# Editing a nanobody against a Clostridioides difficile surface anchor protein

The target is a cell wall surface anchor family domain protein from Clostridioides difficile, and the sequence used here may be just one domain of it. The site is a stretch of short helices and loops where hydrophobic side chains lie among polar and charged ones. The binder is a 119-residue nanobody (VHH).

Target sequence: MKNLSKKAVILSLSLVVVSPLVHKINAQDIEKNREVRYETRKANNLENMTMEEAFPDENFRKVICDKLSILDDGNPIGISQKAIIESTKGLTLGSKSIKNLSGINYFIGLENFSCRGNNLTSLDLSSNINLKELYCNENQLTSLDLSNNRELTTLHCGENNLTT

Starting nanobody: QVQLQESGGGLVQAGGSLRLSCAASGTLVSKNVMGWYRQAPGKQREWVAGITTDGDPAYADFVKGRFTISRDNAKNTVFLQMNSLKPEDTAVYYCNRLIAGSGGELGPWGKGTQVTVSS

Backbone model:
Amino acid sequence: MKNLSKKAVILSLSLVVVSPLVHKINAQDIEKNREVRYETRKANNLENMTMEEAFPDENFRKVICDKLSILDDGNPIGISQKAIIESTKGLTLGSKSIKNLSGINYFIGLENFSCRGNNLTSLDLSSNINLKELYCNENQLTSLDLSNNRELTTLHCGENNLTT
Amino acid sequence: QVQLQESGGGLVQAGGSLRLSCAASGTLVSKNVMGWYRQAPGKQREWVAGITTDGDPAYADFVKGRFTISRDNAKNTVFLQMNSLKPEDTAVYYCNRLIAGSGGELGPWGKGTQVTVSS
């Protein structure tokens, strides 16, 4: 069973997103979002981590340190650095030879994200629930699960190895 | 070296607005993550808002859409537009670079600007 195109993946995602739940079940939506944020916060223990522990890919970590003015000095990430990471809405990582985006889960406020032209084989954006624009084209992704990215309005995922 | 001069504070009635300014010298606001902080009597200084080098704003939860951080790179100045002010917003407001080594002390502070919101 093979889906031959990103169009089939996009159509499957669109059917999931079409539900008109926001205005009818606002209390249920608020409760579900609270549960998701609790699970995300529980999994994201950023304040006790160094930059290397939070962002193991050296190329990814270098871009984050440069853009957010954070020193990679082996000390734990501070409160202000955590707040900036969590409140960052836009992040552009084009053509940085990044292989592993572990740490992107801490950018919980991210709305616009480009990782175009890197060496990614996987991409987990399940914690980035505010994402509106995604440019992940020109990588080596074999799958892409966007079921938690319900705000997405722009998706560029061409030039990958997507089969499903 | 780095100097930060805050201005624009004052006395205002609840529900009113103020626009704070932070003139920087010895550093470029366009090359740093810049932030606003506040300190009320008897409390620790707390982060209010930040703006990245790409111009992305970030806000503490208590702001709730009432404040807007911005900057003018040509004037090397950062701003905080404060709307719908409440008495609990009364504090001395400071700007600074949001740069510290992990766990490090922030750089030199300016004198701040007093914001007083009467009920």
């Amino acid at each position: 069973m093979k889906n031959l195109s990103k169009k089939a993946v996009i159509l499957s995602l669109s059917l999931v997103v079409v539900s008109p739940l926001v205005h009818k079940i606002n209390a249920q939506d608020i409760e579900k979002n609270r549960e998701v944020r609790y699970e995300t916060r529980k999994a994201n223990n950023l304040e006790n981590m160094t930059m290397e522990e939070a962002f193991p890919d050296e190329n990814f970590r270098k871009v984050i340190c440069d853009k957010l003015s954070i020193l990679d000095d082996g000390n734990p990430i501070g409160i202000s650095q955590k707040a900036i990471i969590e409140s960052t809405k836009g992040l552009t990582l084009g053509s940085k030879s990044i292989k592993n985006l572990s740490g992107i889960n801490y950018f919980i406020g991210l709305e616009n994200f480009s990782c175009r032209g890197n060496n990614l084989t996987s991409l987990d954006l399940s914690s980035n629930i505010n994402l509106k624009e995604l440019y992940c084209n020109e990588n080596q992704l074999t799958s892409l699960d966007l079921s938690n990215n319900r705000e997405l309005t722009t998706l560029h995922c061409g030039e990958n190895n997507l089969t499903t | 070296q780095v100097q930060l001069q805050e201005s624009g504070g004052g006395l205002v009635q609840a529900g009113g607005s103020l626009r704070l300014s932070c003139a920087a010298s010895g550093t470029l606001v366009s090359k740093n993550v810049m932030g606003w902080y506040r300190q009320a009597p008897g409390k620790q200084r707390e982060w209010v808002a930040g703006i990245t080098t790409d111009g992305d704003p970030a806000y503490a939860d208590f702001v709730k859409g009432r404040f807007t951080i911005s900057r003018d790179n040509a004037k090397n100045t950062v701003f905080l537009q404060m709307n719908s002010l409440k008495p609990e917003d009364t504090a001395v407001y400071y700007c600074n670079r949001l740069i510290a080594g992990s766990g490090g002390e922030l750089g030199p502070w300016g004198k701040g600007t007093q914001v007083t919101v009467s009920s």

Residues are numbered sequentially along each chain, not by an antibody scheme. Every structure and outcome below reflects how a structure prediction model sees the interface, and none comes from an experiment.

In the starting complex, the binder's Val33 in CDR1 rests against target Leu68 and Ser69, and its framework Trp47 against target Ala83. In CDR2, Asp54 forms a salt bridge with target Lys67, and Ala58 contacts target Ile84. In CDR3, Leu98 lies on target Ser80 and Ile84, Ile99 meets target Ser69, and Ala100 makes a backbone hydrogen bond to target Gln81.

Each variant is built on and compared with the best design so far, called the template. All edits are to the binder.

## Val33Phe

Replacing Val33 in CDR1 with phenylalanine lowers predicted affinity. The valine fits against target Leu68 and Ser69, whereas the variant has no reliable docked position, so its contacts cannot be read. Both side chains are hydrophobic, which suggests that shape matters here as well as greasiness. The starting design remains the template.

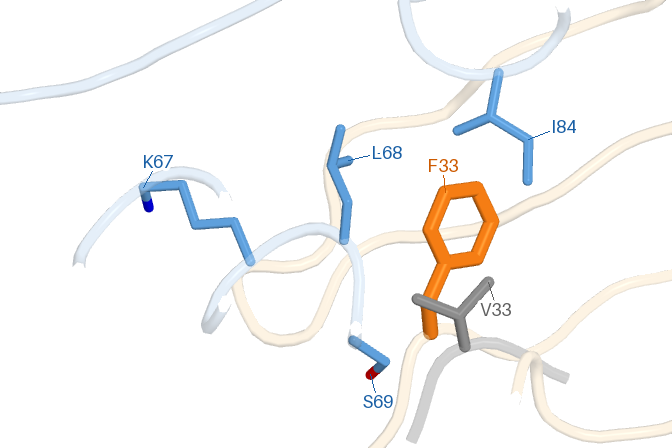
Val33Phe beside target Leu68 and Ser69, with the old side chain in gray, the new one in orange and target residues in blue. Each close-up shows one of several predicted models, with close polar atoms joined by dashes; the description keeps to bonds found in a majority of the models.

## Val33Leu

With leucine at the same position, predicted affinity falls sharply. The model again cannot settle on a pose, and Val33 stays. Leucine is smaller than phenylalanine yet fares worse, so bulk alone is a poor explanation. Both replacements reach farther than valine and lack its branch at the beta carbon, and that compact shape may be what suits target Leu68 and Ser69.

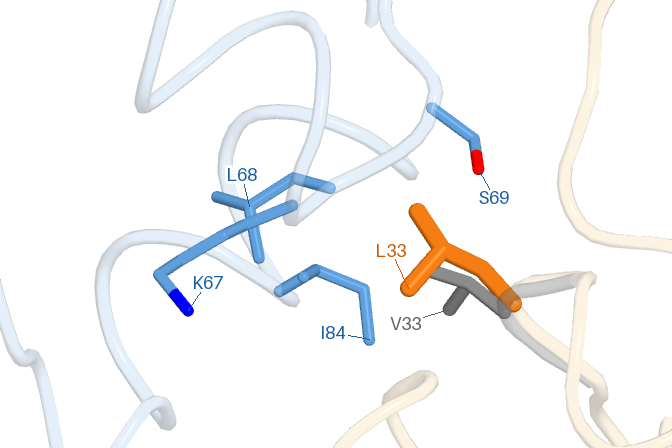
Val33Leu laid onto the template's pose, near target Lys67, Leu68, Ser69 and Ile84.

## Asn32Thr/Asp56Lys

The variant combining Asn32Thr in CDR1 with Asp56Lys in CDR2 scores far below the template. Asn32 has no consistent contact with the target, and Asp56 only grazes target Lys89 and Gly90. The variant's placement is uncertain. Putting a positive charge near Lys89 could be unfavorable, but the two edits cannot be judged separately, and neither is kept.

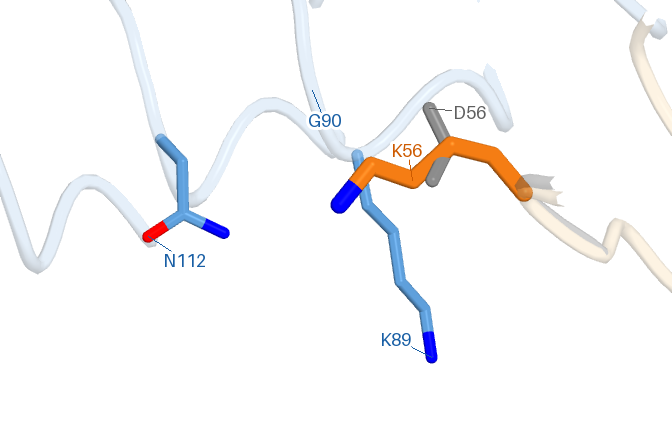
Asp56Lys superimposed on the template's pose, with target Lys89, Gly90 and Asn112.

## Asp56Gly

When Asp56 alone becomes glycine, predicted affinity is lower. The light touch on target Lys89 and Gly90 gives way to a complex that cannot be modelled with confidence. Glycine removes the negative charge and loosens the backbone, and either could matter. The aspartate, which is retained, seems to contribute more than its faint contacts suggest.

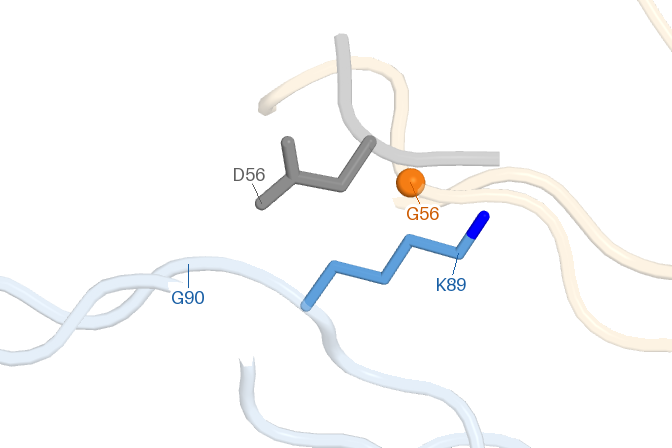
Asp56Gly next to target Lys89 and Gly90.

## Leu106Pro

Leu106Pro, in CDR3, raises predicted affinity. Neither the leucine nor the proline keeps up a contact with the target, so direct contacts do not explain the gain. Proline restricts backbone rotation and may help hold the loop in a useful shape. This variant becomes the template.

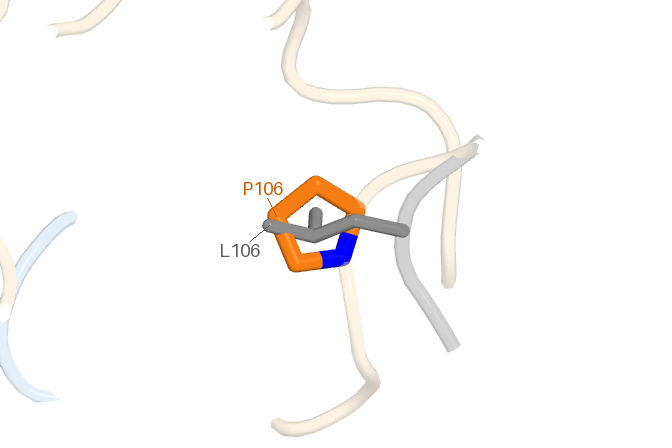
Leu106Pro, with the old binder laid onto the new pose and no target residue close enough to draw.

## Ala100Asn

Changing Ala100 in CDR3 to asparagine gives a variant that scores above the template. In the current template, the alanine just brushes target Leu71. The asparagine lies properly against Leu71, and the backbone hydrogen bond to target Gln81 seen in the starting complex is present too. A somewhat longer, polar side chain plausibly suits a spot between a leucine and a glutamine. Asn100 is carried forward.

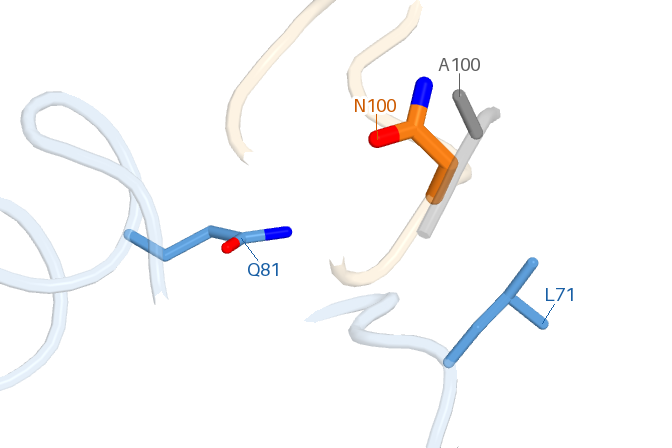
Ala100Asn with target Leu71 and Gln81.

## Asp56Glu

Predicted affinity falls steeply with Asp56Glu. In the updated template, Asp56 sits against target Thr88 and Lys89 and hydrogen bonds to the backbone of Lys89. Glutamate makes only glancing contact with those residues and loses the hydrogen bond. Over in CDR3, the backbone bond from Asn100 to target Gln81 also disappears.

The charge is unchanged, so the extra methylene probably puts the carboxylate in the wrong place. Even a conservative edit can disturb contacts in another loop. The template keeps Asp56.

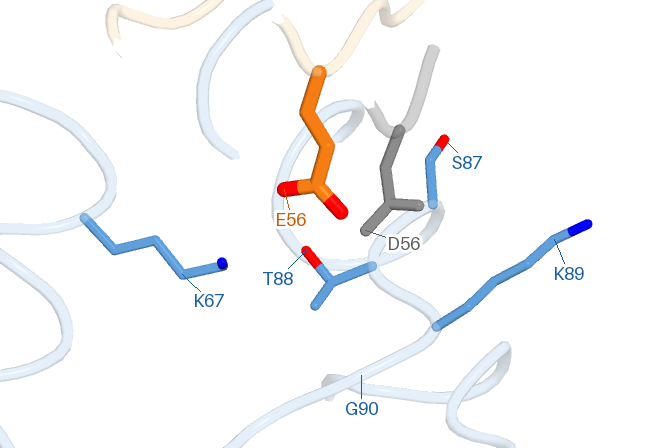
Asp56Glu among target Lys67, Ser87, Thr88, Lys89 and Gly90.

## Asp56Thr

Threonine at position 56 scores below the template. It preserves the contact with target Thr88 but gives up both the packing and the backbone hydrogen bond at Lys89. The bond between binder Asn100 and target Gln81 is lost again. A short polar side chain is apparently not enough without aspartate's charge and geometry, and the edit is dropped.

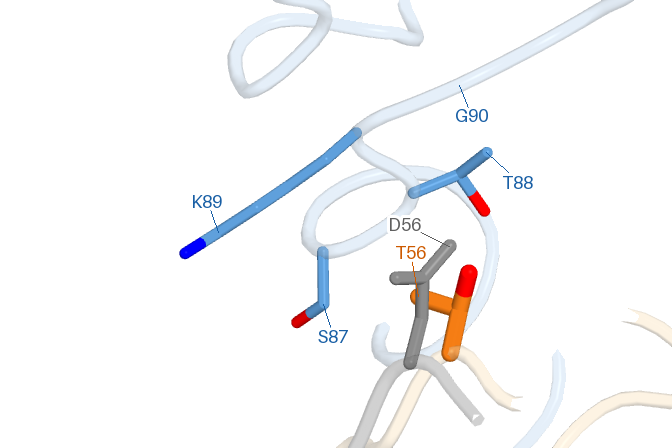
Asp56Thr alongside target Ser87, Thr88, Lys89 and Gly90.

## Thr52Val

For Thr52Val in CDR2, predicted affinity is much lower. The threonine lies at the edge of contact with target Leu68 and Ile84, and the valine variant yields no dependable pose. Valine has nearly the same shape and might seem a better match for those hydrophobic neighbors. The hydroxyl it lacks may support the CDR2 loop itself, though the target contacts do not show this. Thr52 stays.

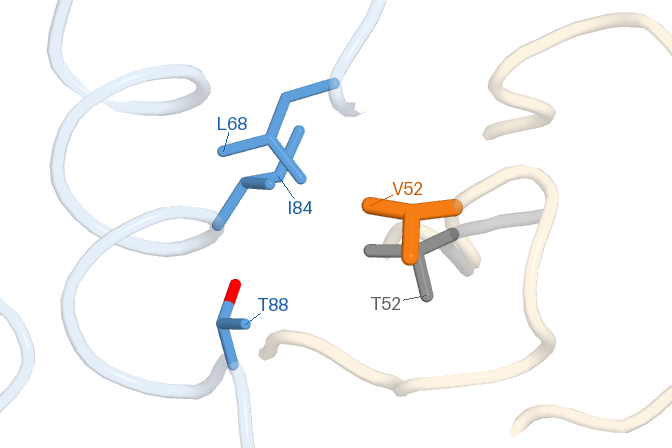
Thr52Val near target Leu68, Ile84 and Thr88.

## Gly103Leu

Putting leucine in place of Gly103 in CDR3 brings a large fall in predicted affinity. The glycine has no lasting contact with the target, and with leucine the model is unsure where the nanobody sits. The nearby target surface is largely polar, including Asp73, Asn75 and Gln81, so a bulky hydrophobic group may fit poorly there or distort the loop. The template is unchanged.

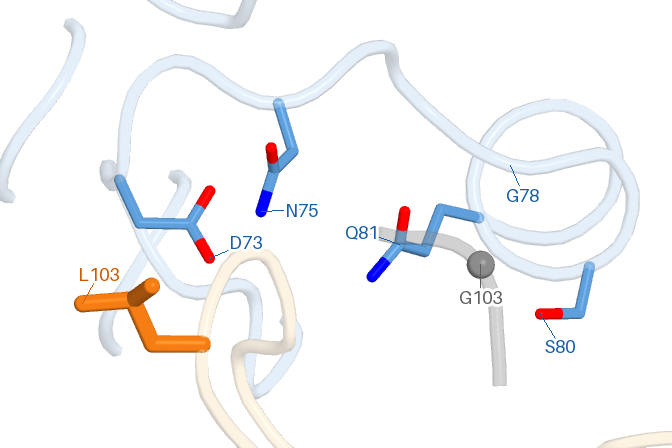
Gly103Leu overlaid on the template's pose, with target Asp73, Asn75, Ser80 and Gln81.

## Val33Leu/Gly103Tyr

Pairing Val33Leu in CDR1 with Gly103Tyr in CDR3 leaves the variant far below the template in predicted affinity. No trustworthy pose emerges to show what replaces the fit of Val33 against target Leu68 and Ser69, or whether the tyrosine finds a contact that glycine lacks. Val33Leu was very costly alone on the starting design, so this result says little about the tyrosine. Both edits are discarded.

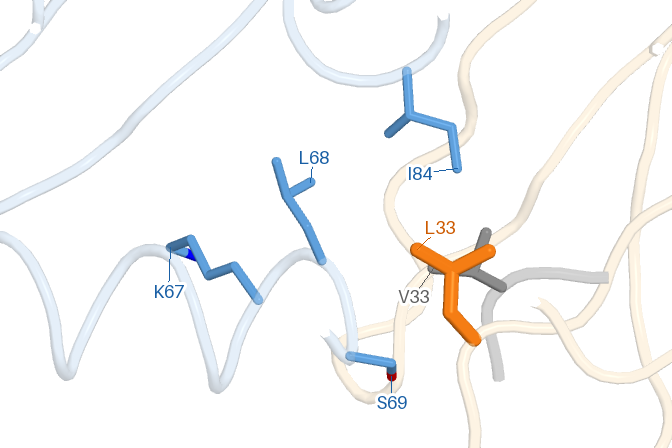
Val33Leu with target Lys67, Leu68, Ser69 and Ile84.

## Asp56Asn/Asn100Ala

With Asp56Asn in CDR2 and the reversion Asn100Ala in CDR3, predicted affinity falls. Asn56 only skims target Ser87 through Gly90 and lacks the aspartate's hydrogen bond to the Lys89 backbone. Ala100 keeps the backbone bond to target Gln81 but loses the packing against Leu71. The salt bridge from binder Asp54 to target Lys67 also breaks.

Both edited positions give up contacts, so the loss cannot be assigned to either alone. The template retains Asp56 and Asn100.

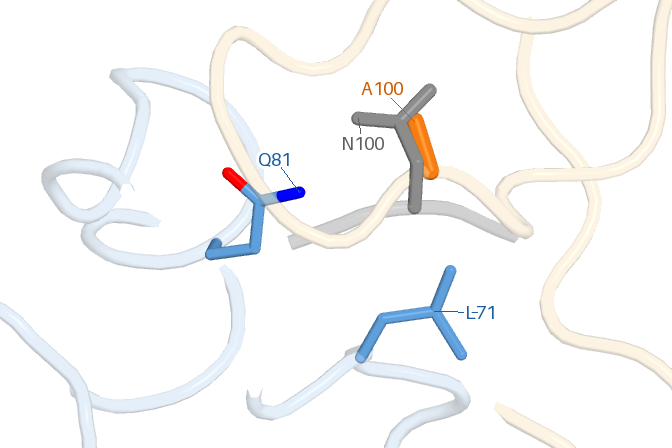
Asn100Ala beside target Leu71 and Gln81.

## Gly103Ser

Gly103Ser leaves predicted affinity about the same. Where glycine has no regular partner, serine forms a hydrogen bond with target Asp73. Position 103 can therefore accept a small polar side chain, in contrast to leucine. The new bond brings no clear gain, perhaps because it replaces equally good bonds to water. The template keeps its glycine.

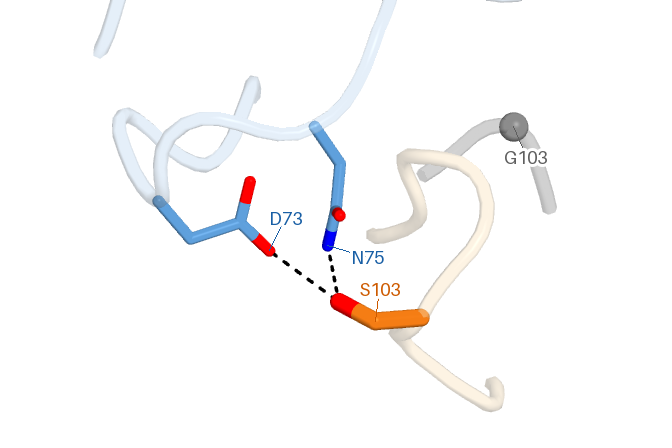
Gly103Ser with target Asp73 and Asn75, the old binder laid onto the new pose.

## Gly50Ala/Glu105Pro

Predicted affinity rises when Gly50Ala in CDR2 is combined with Glu105Pro in CDR3. Gly50 makes no steady contact, whereas the alanine's methyl group packs against target Ile84, a natural hydrophobic partner. Position 105 stays clear of the target before and after, though a proline next to Pro106 may stiffen the loop further. Either edit or both could supply the gain, and both enter the template.

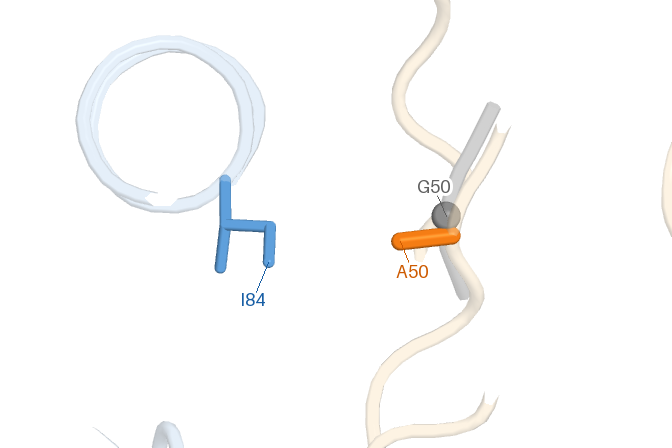
Gly50Ala next to target Ile84.

## Asp56Arg/Gly101Ala

The variant with Asp56Arg in CDR2 and Gly101Ala in CDR3 scores far below the template. Before the edits, Asp56 contacts target Lys89 and hydrogen bonds to its backbone, while Gly101 lightly touches target Asp73, Asn75 and Gln81. Afterwards, the docking is too uncertain to interpret. Arginine brings length and positive charge close to a lysine, and alanine could crowd a close approach, but their effects are not separated. Neither is adopted.

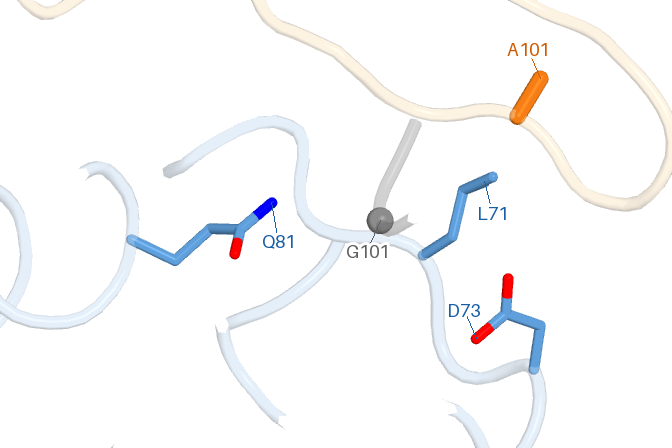
Gly101Ala placed on the template's pose, near target Leu71, Asp73 and Gln81.

## Pro57Lys

With Pro57Lys in CDR2, predicted affinity is higher. Proline and lysine alike make only marginal contact with target Ser87. The difference appears next door, where binder Asp56 regains packing against target Thr88, which the current template lacks. Removing the proline's constraint may let the loop seat the aspartate better, so the benefit could be indirect. Lys57 joins the template.

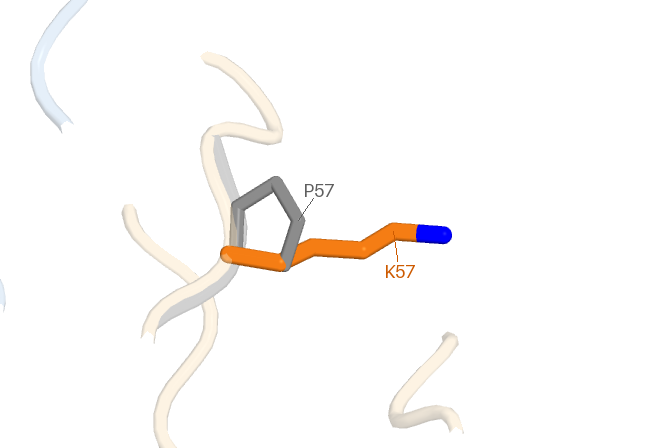
Pro57Lys, with no target residue near enough to be drawn.

## Asp56Tyr

Asp56Tyr lowers predicted affinity. The tyrosine covers target Thr88 and Lys89, as aspartate does, and extends to Gly90. Its hydrogen bond goes to the backbone of Gly90 instead of Lys89. Meanwhile, binder Asp54 loses its salt bridge with target Lys67. The broader local contact apparently fails to make up for the missing charge and the disturbance nearby, so Asp56 remains.

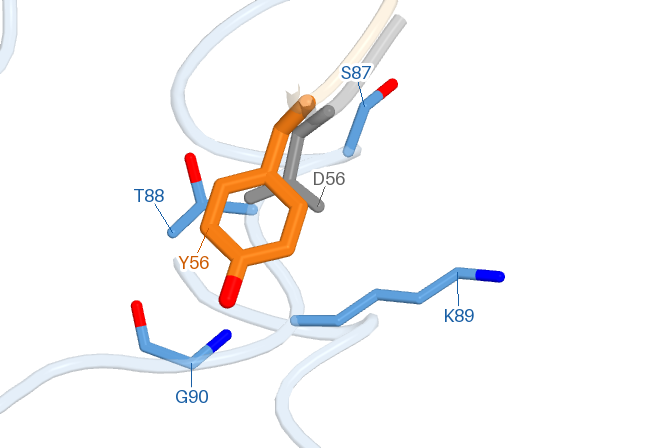
Asp56Tyr with target Ser87, Thr88, Lys89 and Gly90.

## The resulting design

The best design is the Pro57Lys variant, which differs from the start by Gly50Ala/Pro57Lys/Ala100Asn/Glu105Pro/Leu106Pro. Its predicted affinity is far higher than that of the starting nanobody, and its interface is modelled with confidence.

Final nanobody: QVQLQESGGGLVQAGGSLRLSCAASGTLVSKNVMGWYRQAPGKQREWVAAITTDGDKAYADFVKGRFTISRDNAKNTVFLQMNSLKPEDTAVYYCNRLINGSGGPPGPWGKGTQVTVSS

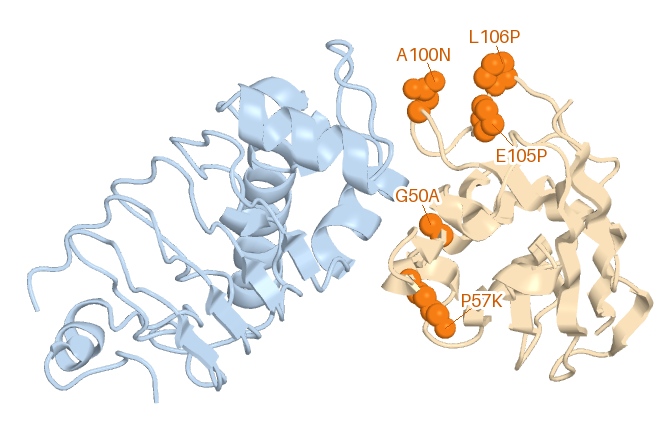
The whole final complex, with the target in pale blue, the binder in pale orange and the side chains that differ from the start as orange spheres.

## What this target wants from a binder

The predictions favor a close hydrophobic fit around target Ile84 and its neighbors. The binder's Ala50, Ala58 and Leu98 converge on Ile84, with Ala58 also meeting Ala83 and Leu98 meeting Ser80. Framework Trp47 covers target Ile79, Ser80 and Ala83. Against target Leu68 and Ser69, binder position 33 does best with a compact valine rather than leucine or phenylalanine.

Beside this patch, the modelled interface relies on aspartates in CDR2. Binder Asp54 pairs with target Lys67, while Asp56 rests on Thr88 and Lys89 and bonds to the Lys89 backbone. Every variant that replaces Asp56 scores lower, even with glutamate, which suggests a need for both short reach and negative charge. In the same loop, threonine is preferred to valine at position 52, and lysine to proline at 57.

In CDR3, the predictions favor asparagine over alanine at position 100, although it is not among the main contacts of the final pose. They also favor proline at 106, and proline at 105 in combination with Ala50, probably through loop shape. Position 103 does best kept small, as glycine or serine. The edits to avoid are those that add hydrophobic bulk at 33 or 103, remove the hydroxyl at 52, or trade away Asp56, even for a side chain that touches more of the target.